# Side-chain replacements in a nanobody against a Meiothermus toxin

The target was a death-on-curing family toxin from a type II toxin-antitoxin system of Meiothermus sp. Its site combined helical surfaces, bearing both hydrophobic and charged side chains, with neighboring loops and a strand. The binder was a 124-residue nanobody. All structures and effects on binding described here were computed, and none was measured.

Target sequence: MPSPNSKEKYWYRYRGYQYPTVAYVEILHEAVIKEAGGLPGIKDQGLLDSAMHAPVRAVGGEDLYPTFFAKVAALGYFIARNHPFADGNKRTSFAVMADVLEKNGYYLQWEVSTATLIMPLLAAGHLEISGLRFALLHGCDLDTADDSL

Starting nanobody: QVQLVESGGGLVQPGGSLRLSCAASGFISGLYTLGWFRQDPGKEREFVAALDWYDGSTAYADSVKGRFTISRDNAKNTLYLQMNNPKPEDTAVYYCARELWGDGGLGAEDFNYWGQGTQVTVSS

Predicted starting complex, target first:
Amino acid sequence: MPSPNSKEKYWYRYRGYQYPTVAYVEILHEAVIKEAGGLPGIKDQGLLDSAMHAPVRAVGGEDLYPTFFAKVAALGYFIARNHPFADGNKRTSFAVMADVLEKNGYYLQWEVSTATLIMPLLAAGHLEISGLRFALLHGCDLDTADDSL
Amino acid sequence: QVQLVESGGGLVQPGGSLRLSCAASGFISGLYTLGWFRQDPGKEREFVAALDWYDGSTAYADSVKGRFTISRDNAKNTLYLQMNNPKPEDTAVYYCARELWGDGGLGAEDFNYWGQGTQVTVSS
């Protein structure tokens, strides 16, 4: 896991973009549970740490998720699929993707009905990271040419 | 899309009162601060007040402490600025703004989204 230094409590910078820390997403999850209900807390810390590491995960010196939107998709994918929290994993996944996009100057224009369709498909394994990346790009009124680097 | 829509601006006499509203929509997470800024023509935007939407804490510029009160209605997702005892120097365009939680402060550069502004004029 890239360790944000002690001065990057909620967001860290990597390759020109900002990504959330574990500390940020833990509080985001608390906000999700406060609003929507469900059991609080982390079910599996290792799965949470692994999901939050996705933006900087590299194999052989190459990022596993090479573009910004691929990294955002990976973050959301692993939270929704791996269930690091007791409850609220789909909603936390959606919220973190929206927040990362906003932090970096994008806005996810999904309506609630779209999120209600996509998030269960993601959690059930019927939508992979590459498909989620395309959905996020479309939701920001972009295409693959806009997701270089 | 995050949308911030101010209303309630207008003409007010010194010593009177005025209440600004900011209707907010399009938020997915609850980790943000909403604030009020104001701007005279030819000047930079000046911080007025802010409210953290998660923990309810507030902050005020020294120039408005004791006269202005920031508050909210969670059910309506609306931020308010109650302007009591306004002075002619409070005349400005007032903007509602939003900042995601981060490691930044309460400067205009820390806020990501802005409303269109509402004019407040305090007659002299």
């Amino acid at each position: 896991m890239p360790s944000p230094n002690s001065k990057e409590k909620y967001w860290y910078r990597y390759r020109g973009y900002q990504y959330p820390t574990v500390a940020y997403v833990e509080i985001l999850h608390e906000a999700v549970i406060k609003e929507a209900g469900g059991l609080p807390g982390i079910k599996d810390q290792g799965l949470l740490d692994s999901a939050m590491h996705a933006p900087v995960r590299a194999v052989g010196g190459e990022d596993l998720y090479p573009t910004f939107f691929a990294k955002v998709a990976a973050l959301g994918y692993f939270i929704a699929r791996n269930h690091p929290f007791a409850d609220g994993n789909k909603r936390t996944s959606f919220a973190v993707m929206a927040d990362v996009l906003e932090k970096n100057g994008y806005y996810l224009q999904w309506e609630v009905s779209t999120a209600t369709l996509i998030m269960p498909l993601l959690a059930a394994g019927h939508l992979e990271i590459s498909g989620l990346r395309f959905a996020l790009l479309h939701g920001c009124d972009l295409d693959t040419a806009d997701d270089s680097l | 899309q995050v949308q911030l829509v101010e209303s309630g601006g207008g003409l007010v006499q010194p010593g009177g009162s005025l209440r600004l509203s900011c209707a907010a929509s399009g938020f997915i997470s609850g980790l943000y601060t909403l604030g009020w800024f104001r701007q005279d023509p030819g000047k930079e935007r000046e911080f007025v007040a802010a409210l953290d939407w998660y923990d309810g804490s507030t902050a005020y510029a020294d120039s408005v402490k004791g006269r202005f009160t920031i508050s909210r209605d969670n059910a309506k997702n609306t931020l308010y600025l109650q302007m009591n005892n306004p002075k002619p120097e409070d005349t400005a365009v007032y903007y509602c703004a939003r900042e995601l939680w981060g490691d930044g402060g309460l400067g205009a550069e820390d806020f990501n989204y802005w409303g269109q502004g509402t004019q407040v004029t305090v007659s002299s």

Numbering runs sequentially along each chain and follows no antibody scheme. The starting model reached the target through all three binding loops (CDR1, CDR2 and CDR3) and the framework residue Gln1. In each round, a script made replacements in the best design so far, called the reference, and the variant was compared with it.

## Round 1

I28F + S29R + N112Y was expected to hurt greatly. In the starting CDR1, Ile28 lay against target Phe94, Ala95 and Ala98, and Ser29 hydrogen-bonded to target Asp99; Asn112 in CDR3 only grazed target Glu102. Larger side chains may have crowded these positions, but the variant could not be placed reliably.

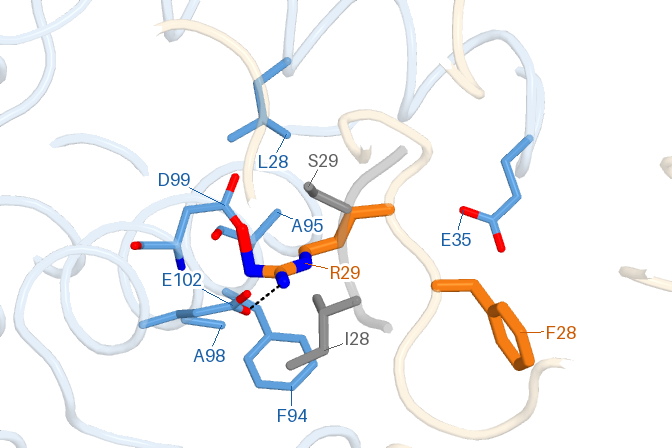
S29R and I28F near target Phe94, Ala95 and Asp99, with old side chains gray, new ones orange and target residues blue. The close-ups each come from a single predicted structure, whose polar contacts are dashed; some don't hold up in repeat predictions, and the text doesn't count them.

## Round 2

D110Y + N112F came out ahead in the prediction and became the reference. Both replacements were in CDR3. Tyr110, like the aspartate, made no lasting contact, whereas Phe112 spread across target Glu102, Gly105, Tyr106 and Tyr107. Its flat, nonpolar ring probably covered surface that asparagine had left open. The binder also shifted, bringing Leu31 against target Ala31 but losing, among other contacts, its hydrogen bonds to target Asp99 and Trp11.

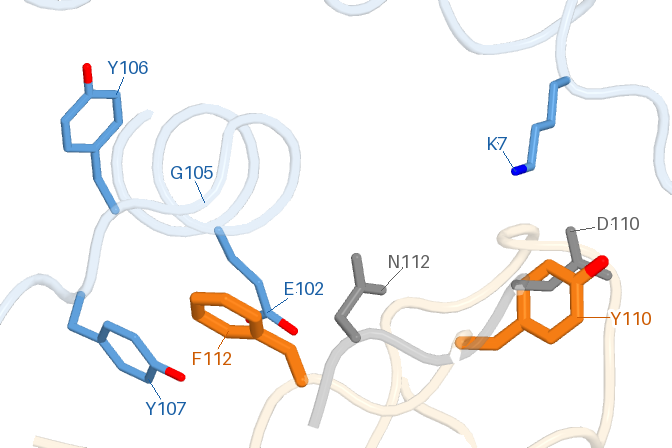
N112F and D110Y with target Glu102, Gly105, Tyr106 and Tyr107.

## Round 3

The calculation strongly disfavored Y54L + L100I + Y110W. Tyr54 in CDR2 had rested on target Ile27 and Ala31 and hydrogen-bonded to Glu30, a bond that leucine's side chain cannot make. Leu100 in CDR3 had fitted against target Asp99, Glu102 and Lys103, while Tyr110 was uninvolved. With no trustworthy model of the complex, the cause remained open.

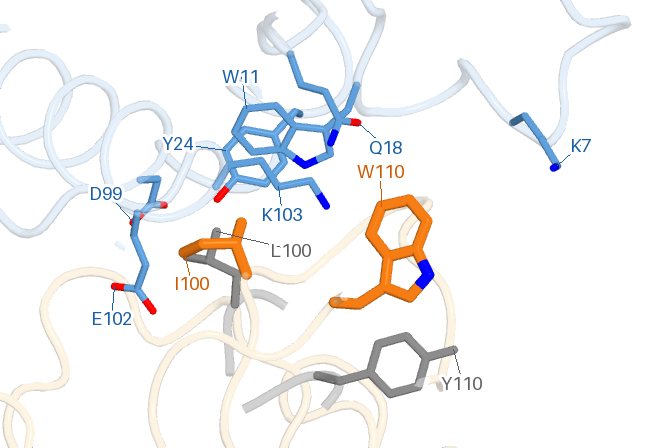
L100I and Y110W with target Asp99, Glu102 and Lys103.

## Round 4

I28R + E99G + F112Y was expected to be a much weaker binder and had no dependable placement. Arginine put a charge where Ile28 had met the nonpolar target residues Phe94 and Ala95. The binder's Glu99 had little contact to lose, though glycine could have loosened CDR3, and tyrosine added a hydroxyl to the well-seated ring at 112.

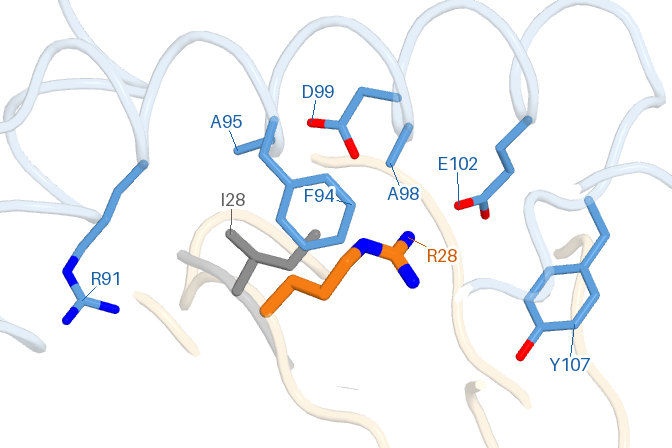
I28R near target Phe94, Ala95 and Ala98.

## Round 5

With Y54V + G104W, the design fell far behind in the prediction. Val54 kept none of the tyrosine's contacts with target Ile27, Glu30, Ala31 and Lys34, and the binder's Leu31 left target Ala31. Trp104 in CDR3 merely brushed target Pro2. Valine was probably too short to span this helical face.

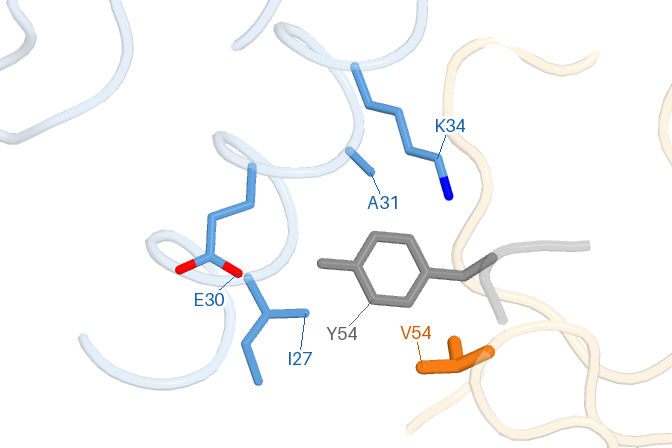
Y54V beside target Ile27, Glu30, Ala31 and Lys34.

## Round 6

S29K + F112Y was expected to hurt severely. Ser29 had sat at the edge of target Leu28, Ala31, Val32 and Glu35, where lysine may have lacked room. Tyrosine at 112 had again accompanied an unreliable model, but it was never tried alone, so its hydroxyl could not be blamed.

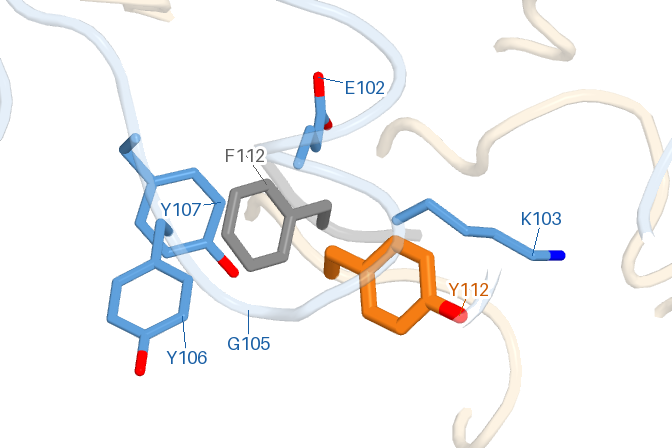
F112Y with target Glu102, Gly105, Tyr106 and Tyr107.

## Round 7

S29R + Y54P was heavily disfavored by the calculation, which settled on no convincing arrangement. Arginine brought a long side chain to the small serine's position. Proline removed the ring and hydroxyl that Tyr54 had presented to target Ile27 and Glu30, and could also have distorted CDR2.

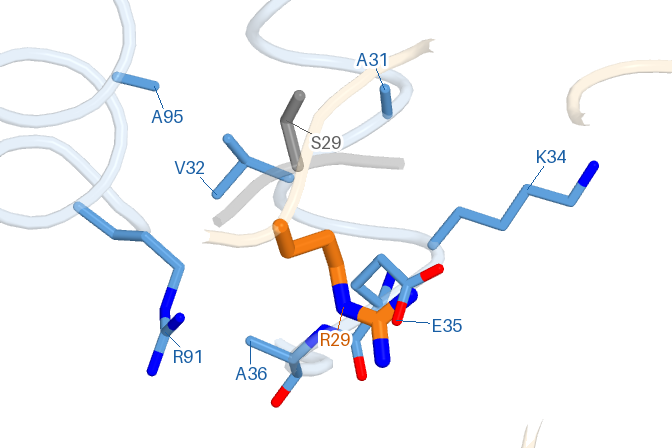
S29R, laid onto the earlier design's pose, near target Ala31, Val32 and Glu35.

## Round 8

The prediction put S29Y + D103I + Y113N far behind, and the binder's position was uncertain. In CDR3, Asp103 had no stable partner, but Tyr113 had lain against target Glu102 and Tyr107, a surface that asparagine would cover poorly. Position 29 had once more been enlarged in a losing variant, consistent with limited space there.

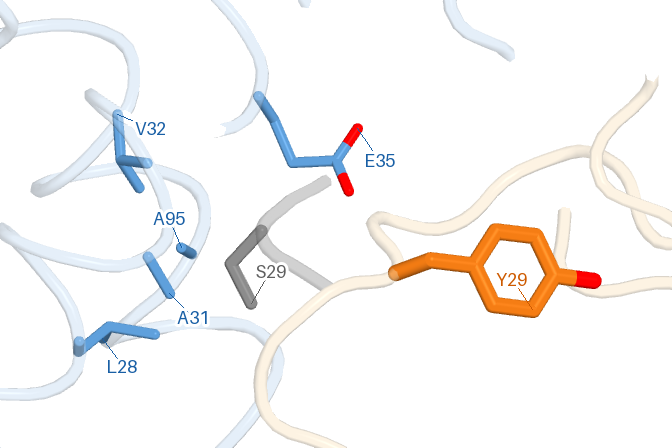
S29Y, laid onto the earlier design's pose, near target Leu28, Ala31, Val32 and Glu35.

## Round 9

A much weaker binder was expected from I28L + F112W. Leu28 lost the contact with target Phe94 and Ala95, and Trp112 left the phenylalanine's patch, only skimming target Lys103. The binder moved and gained contacts elsewhere, including Phe27 against target Phe94, evidently without compensating. Preserving hydrophobic character had not preserved the fit.

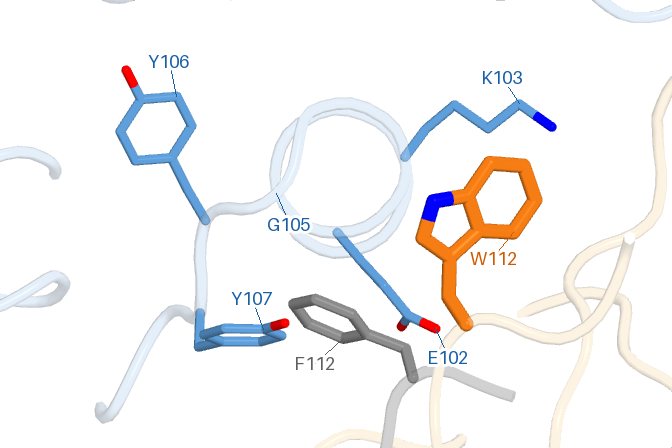
F112W with target Glu102, Lys103 and Tyr107.

## Round 10

G30D + Y54S + D103N was strongly disfavored by the calculation. Asp30 in CDR1 gained a salt bridge to target Lys34, and Asn103 a hydrogen bond to target Lys103, but Ser54 lost all the tyrosine's contacts. That loss plausibly outweighed the new polar pairs, since every substitute for Tyr54 had appeared in a much poorer variant.

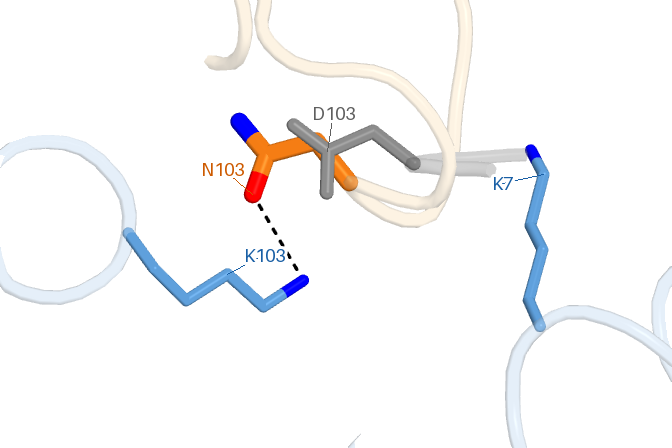
D103N with target Lys7 and Lys103.

## Round 11

T33L + D103N + G104D was expected to help and was carried forward as the reference. Leu33 in CDR1, like the threonine, made no steady contact. Asn103 again hydrogen-bonded to target Lys103, while Asp104 formed a salt bridge with target Lys7. Moving the negative charge along CDR3 may have suited these lysines, although no replacement was isolated.

The binder also shifted. Its Phe27 took over from Ile28 against target Phe94, and its Arg98 gained a salt bridge to target Asp99.

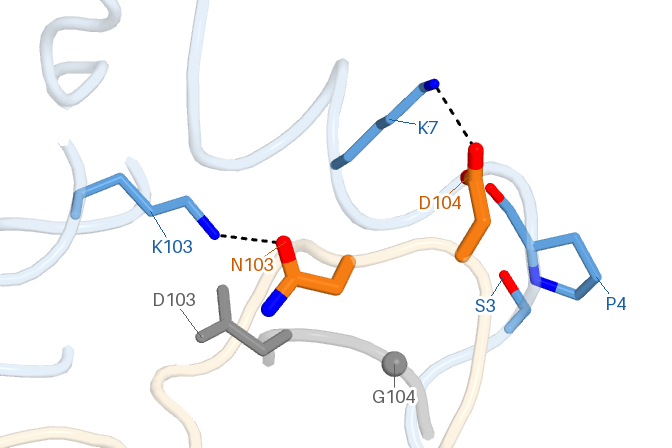
D103N and G104D with target Lys7 and Lys103.

## Round 12

The calculation favored Y32F + L51M + E99K, which became the reference. Neither Phe32 in CDR1 nor Met51 in CDR2 engaged the target, and Lys99 only approached target Glu102. Asp104 switched its salt bridge from target Lys7 to Lys103, and Asn103 lost its hydrogen bond. These contacts did not readily explain the gain, though reversing a negative charge near Glu102 may have eased repulsion.

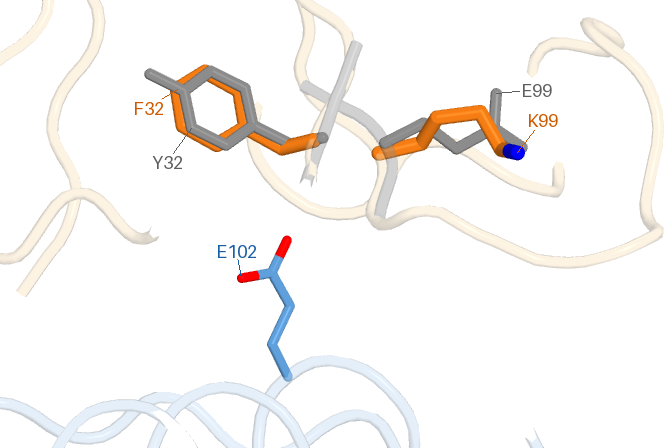
E99K and Y32F with target Glu102.

## Round 13

G30L + L31T + D55N came out far behind in the prediction. Leu30 reached target Ala31, and Thr31 retained the leucine's contacts with target Tyr24, Ile27 and Leu28 while hydrogen-bonding to Tyr24 and Asp99. Position 55 in CDR2 stayed uninvolved. Despite these additions, Gln1 lost its hold on target Gln109 and Trp110. That loss, or a polar threonine on a hydrophobic patch, may have been costly.

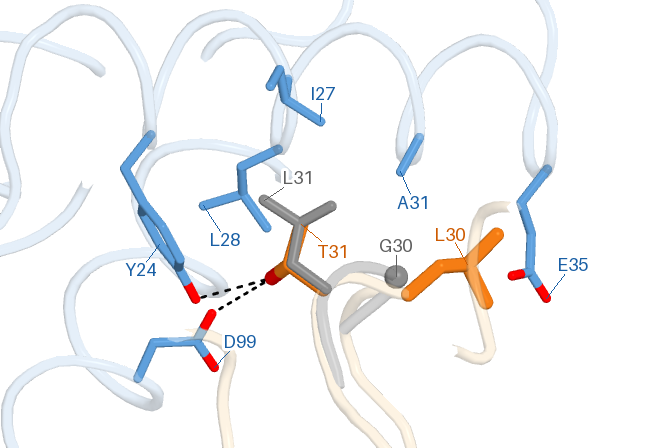
L31T and G30L near target Tyr24, Ile27, Leu28 and Ala31.

## Round 14

G30L + F112W was expected to give a weaker binder. Leu30 met target Ala31 and Val32, but Trp112 kept only Gly105 from the phenylalanine's patch. As the binder shifted, Asn103 gained hydrogen bonds to the target backbone from Lys9 to Trp11, while Gln1 lost its contacts and Trp101 its backbone bond to target Lys103. As in round 9, tryptophan seemed to fit poorly at 112.

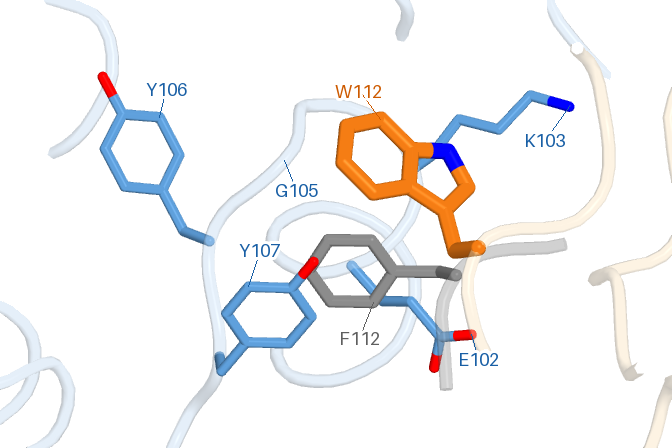
F112W with target Glu102, Gly105, Tyr106 and Tyr107.

## Round 15

F112I + Y113R was disfavored by the calculation. Of their predecessors' partners, Ile112 retained only target Glu102 and Arg113 only target Tyr107. Gln1 moved from target Gln109 and Trp110 to Tyr107, and hydrogen bonds were gained and lost elsewhere. The neighboring aromatic rings had probably covered this surface more completely.

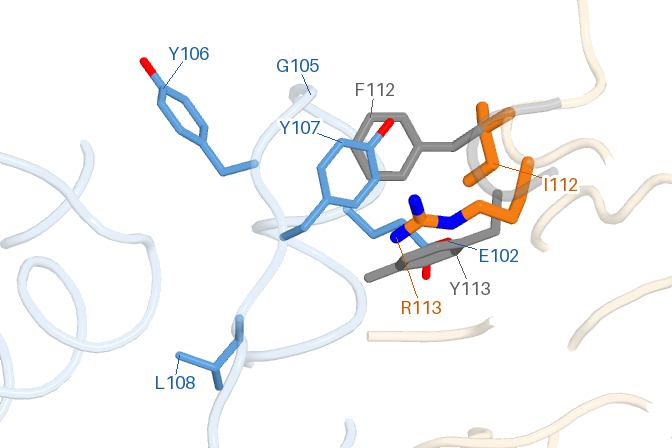
F112I and Y113R with target Glu102, Gly105, Tyr106 and Tyr107.

## Round 16

A50Y + G102K + Y113M was expected to hurt substantially, and no credible complex emerged. Ala50 in CDR2 had been just within reach of target Met1, and Gly102 in CDR3 of target Trp11 and Lys103. Enlarging them risked crowding and repulsion from Lys103, while methionine removed the ring adjoining target Glu102 and Tyr107.

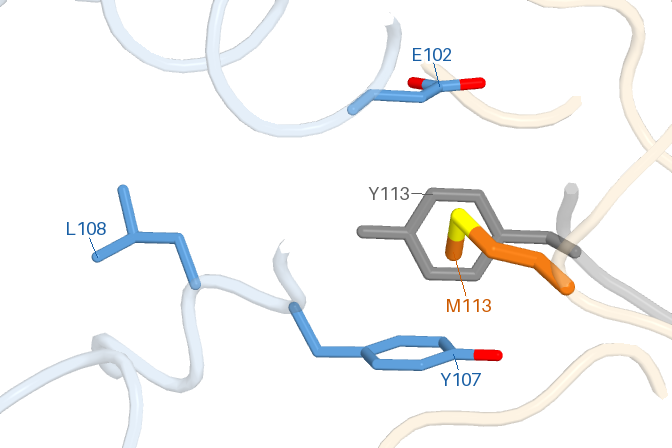
Y113M, laid onto the earlier design's pose, near target Glu102 and Tyr107.

## Round 17

R98N + W101L + D104Y trailed far behind in the prediction and could not be positioned with confidence. These CDR3 replacements removed the charges behind the salt bridges from Arg98 to target Glu102 and from Asp104 to target Lys103. They also shrank Trp101, which had lain against target Tyr10 and Ile27. Any of these losses could have mattered.

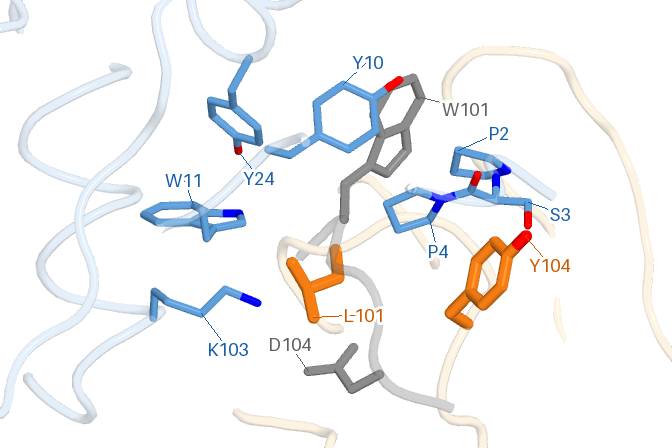
W101L and D104Y, laid onto the earlier design's pose, near target Tyr10, Trp11 and Lys103.

## Round 18

I28K + R98H + W101D was expected to be a far weaker binder, again without a reliable model. Ile28 no longer had a steady contact to lose. However, the shorter, mostly neutral histidine was unlikely to keep Arg98's salt bridge, and aspartate placed a charge where Trp101 had met target Tyr10 and Ile27.

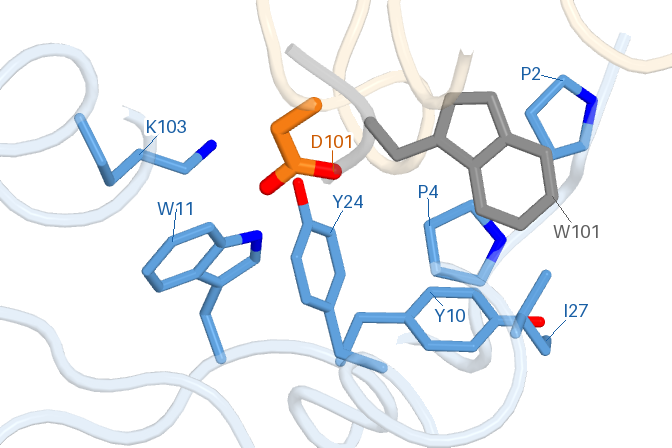
W101D, laid onto the earlier design's pose, near target Tyr10, Trp11 and Ile27.

## The final design and what the target favored

The best design was the reference from round 12, carrying Y32F + T33L + L51M + E99K + D103N + G104D + D110Y + N112F. It came out far ahead of the start in the prediction, with a confidently modelled interface.

Final nanobody: QVQLVESGGGLVQPGGSLRLSCAASGFISGLFLLGWFRQDPGKEREFVAAMDWYDGSTAYADSVKGRFTISRDNAKNTLYLQMNNPKPEDTAVYYCARKLWGNDGLGAEYFFYWGQGTQVTVSS

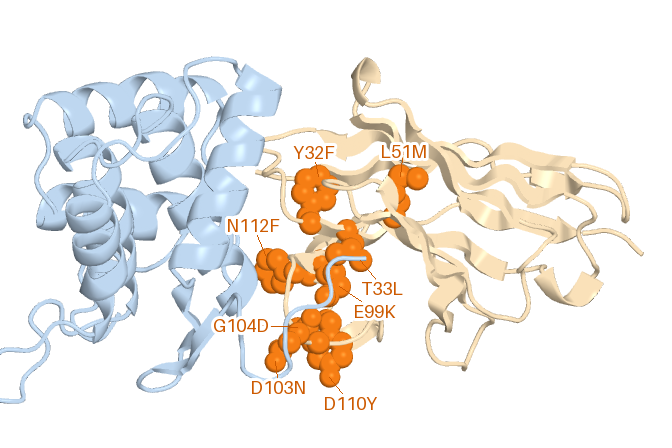
The whole final complex, with the target pale blue, the binder pale orange and side chains that differ from the start as orange spheres.

The predictions favored broad aromatic and hydrophobic coverage. Phe112 and Tyr113 covered the target around Glu102 and Tyr107, and Tyr54 combined a ring against target Ile27 and Ala31 with a hydrogen bond to Glu30. Trp101 met target Tyr10 and Ile27, with backbone bonds to Trp11 and Lys103. Phe27 lay against target Phe94 and the Trp110 region, Leu31 against target Tyr24, Ile27 and Leu28, and Leu100 against target Asp99, Glu102 and Lys103.

Complementary polar groups completed the favored interface: positive Arg98 opposite target Glu102, negative Asp104 opposite target Lys103, a small Ser29 hydrogen-bonded to target Asp99, and the backbone of Gln1 paired with that of target Trp110.

Because replacements always came in groups, single-position preferences remained inferences. With that reservation, the predictions argued against enlarging Ser29, replacing Tyr54, Trp101, Tyr113 or Arg98, and exchanging Phe112 even for another aromatic residue. New hydrogen bonds and salt bridges were generally not favored when they came with the loss of a well-fitted ring.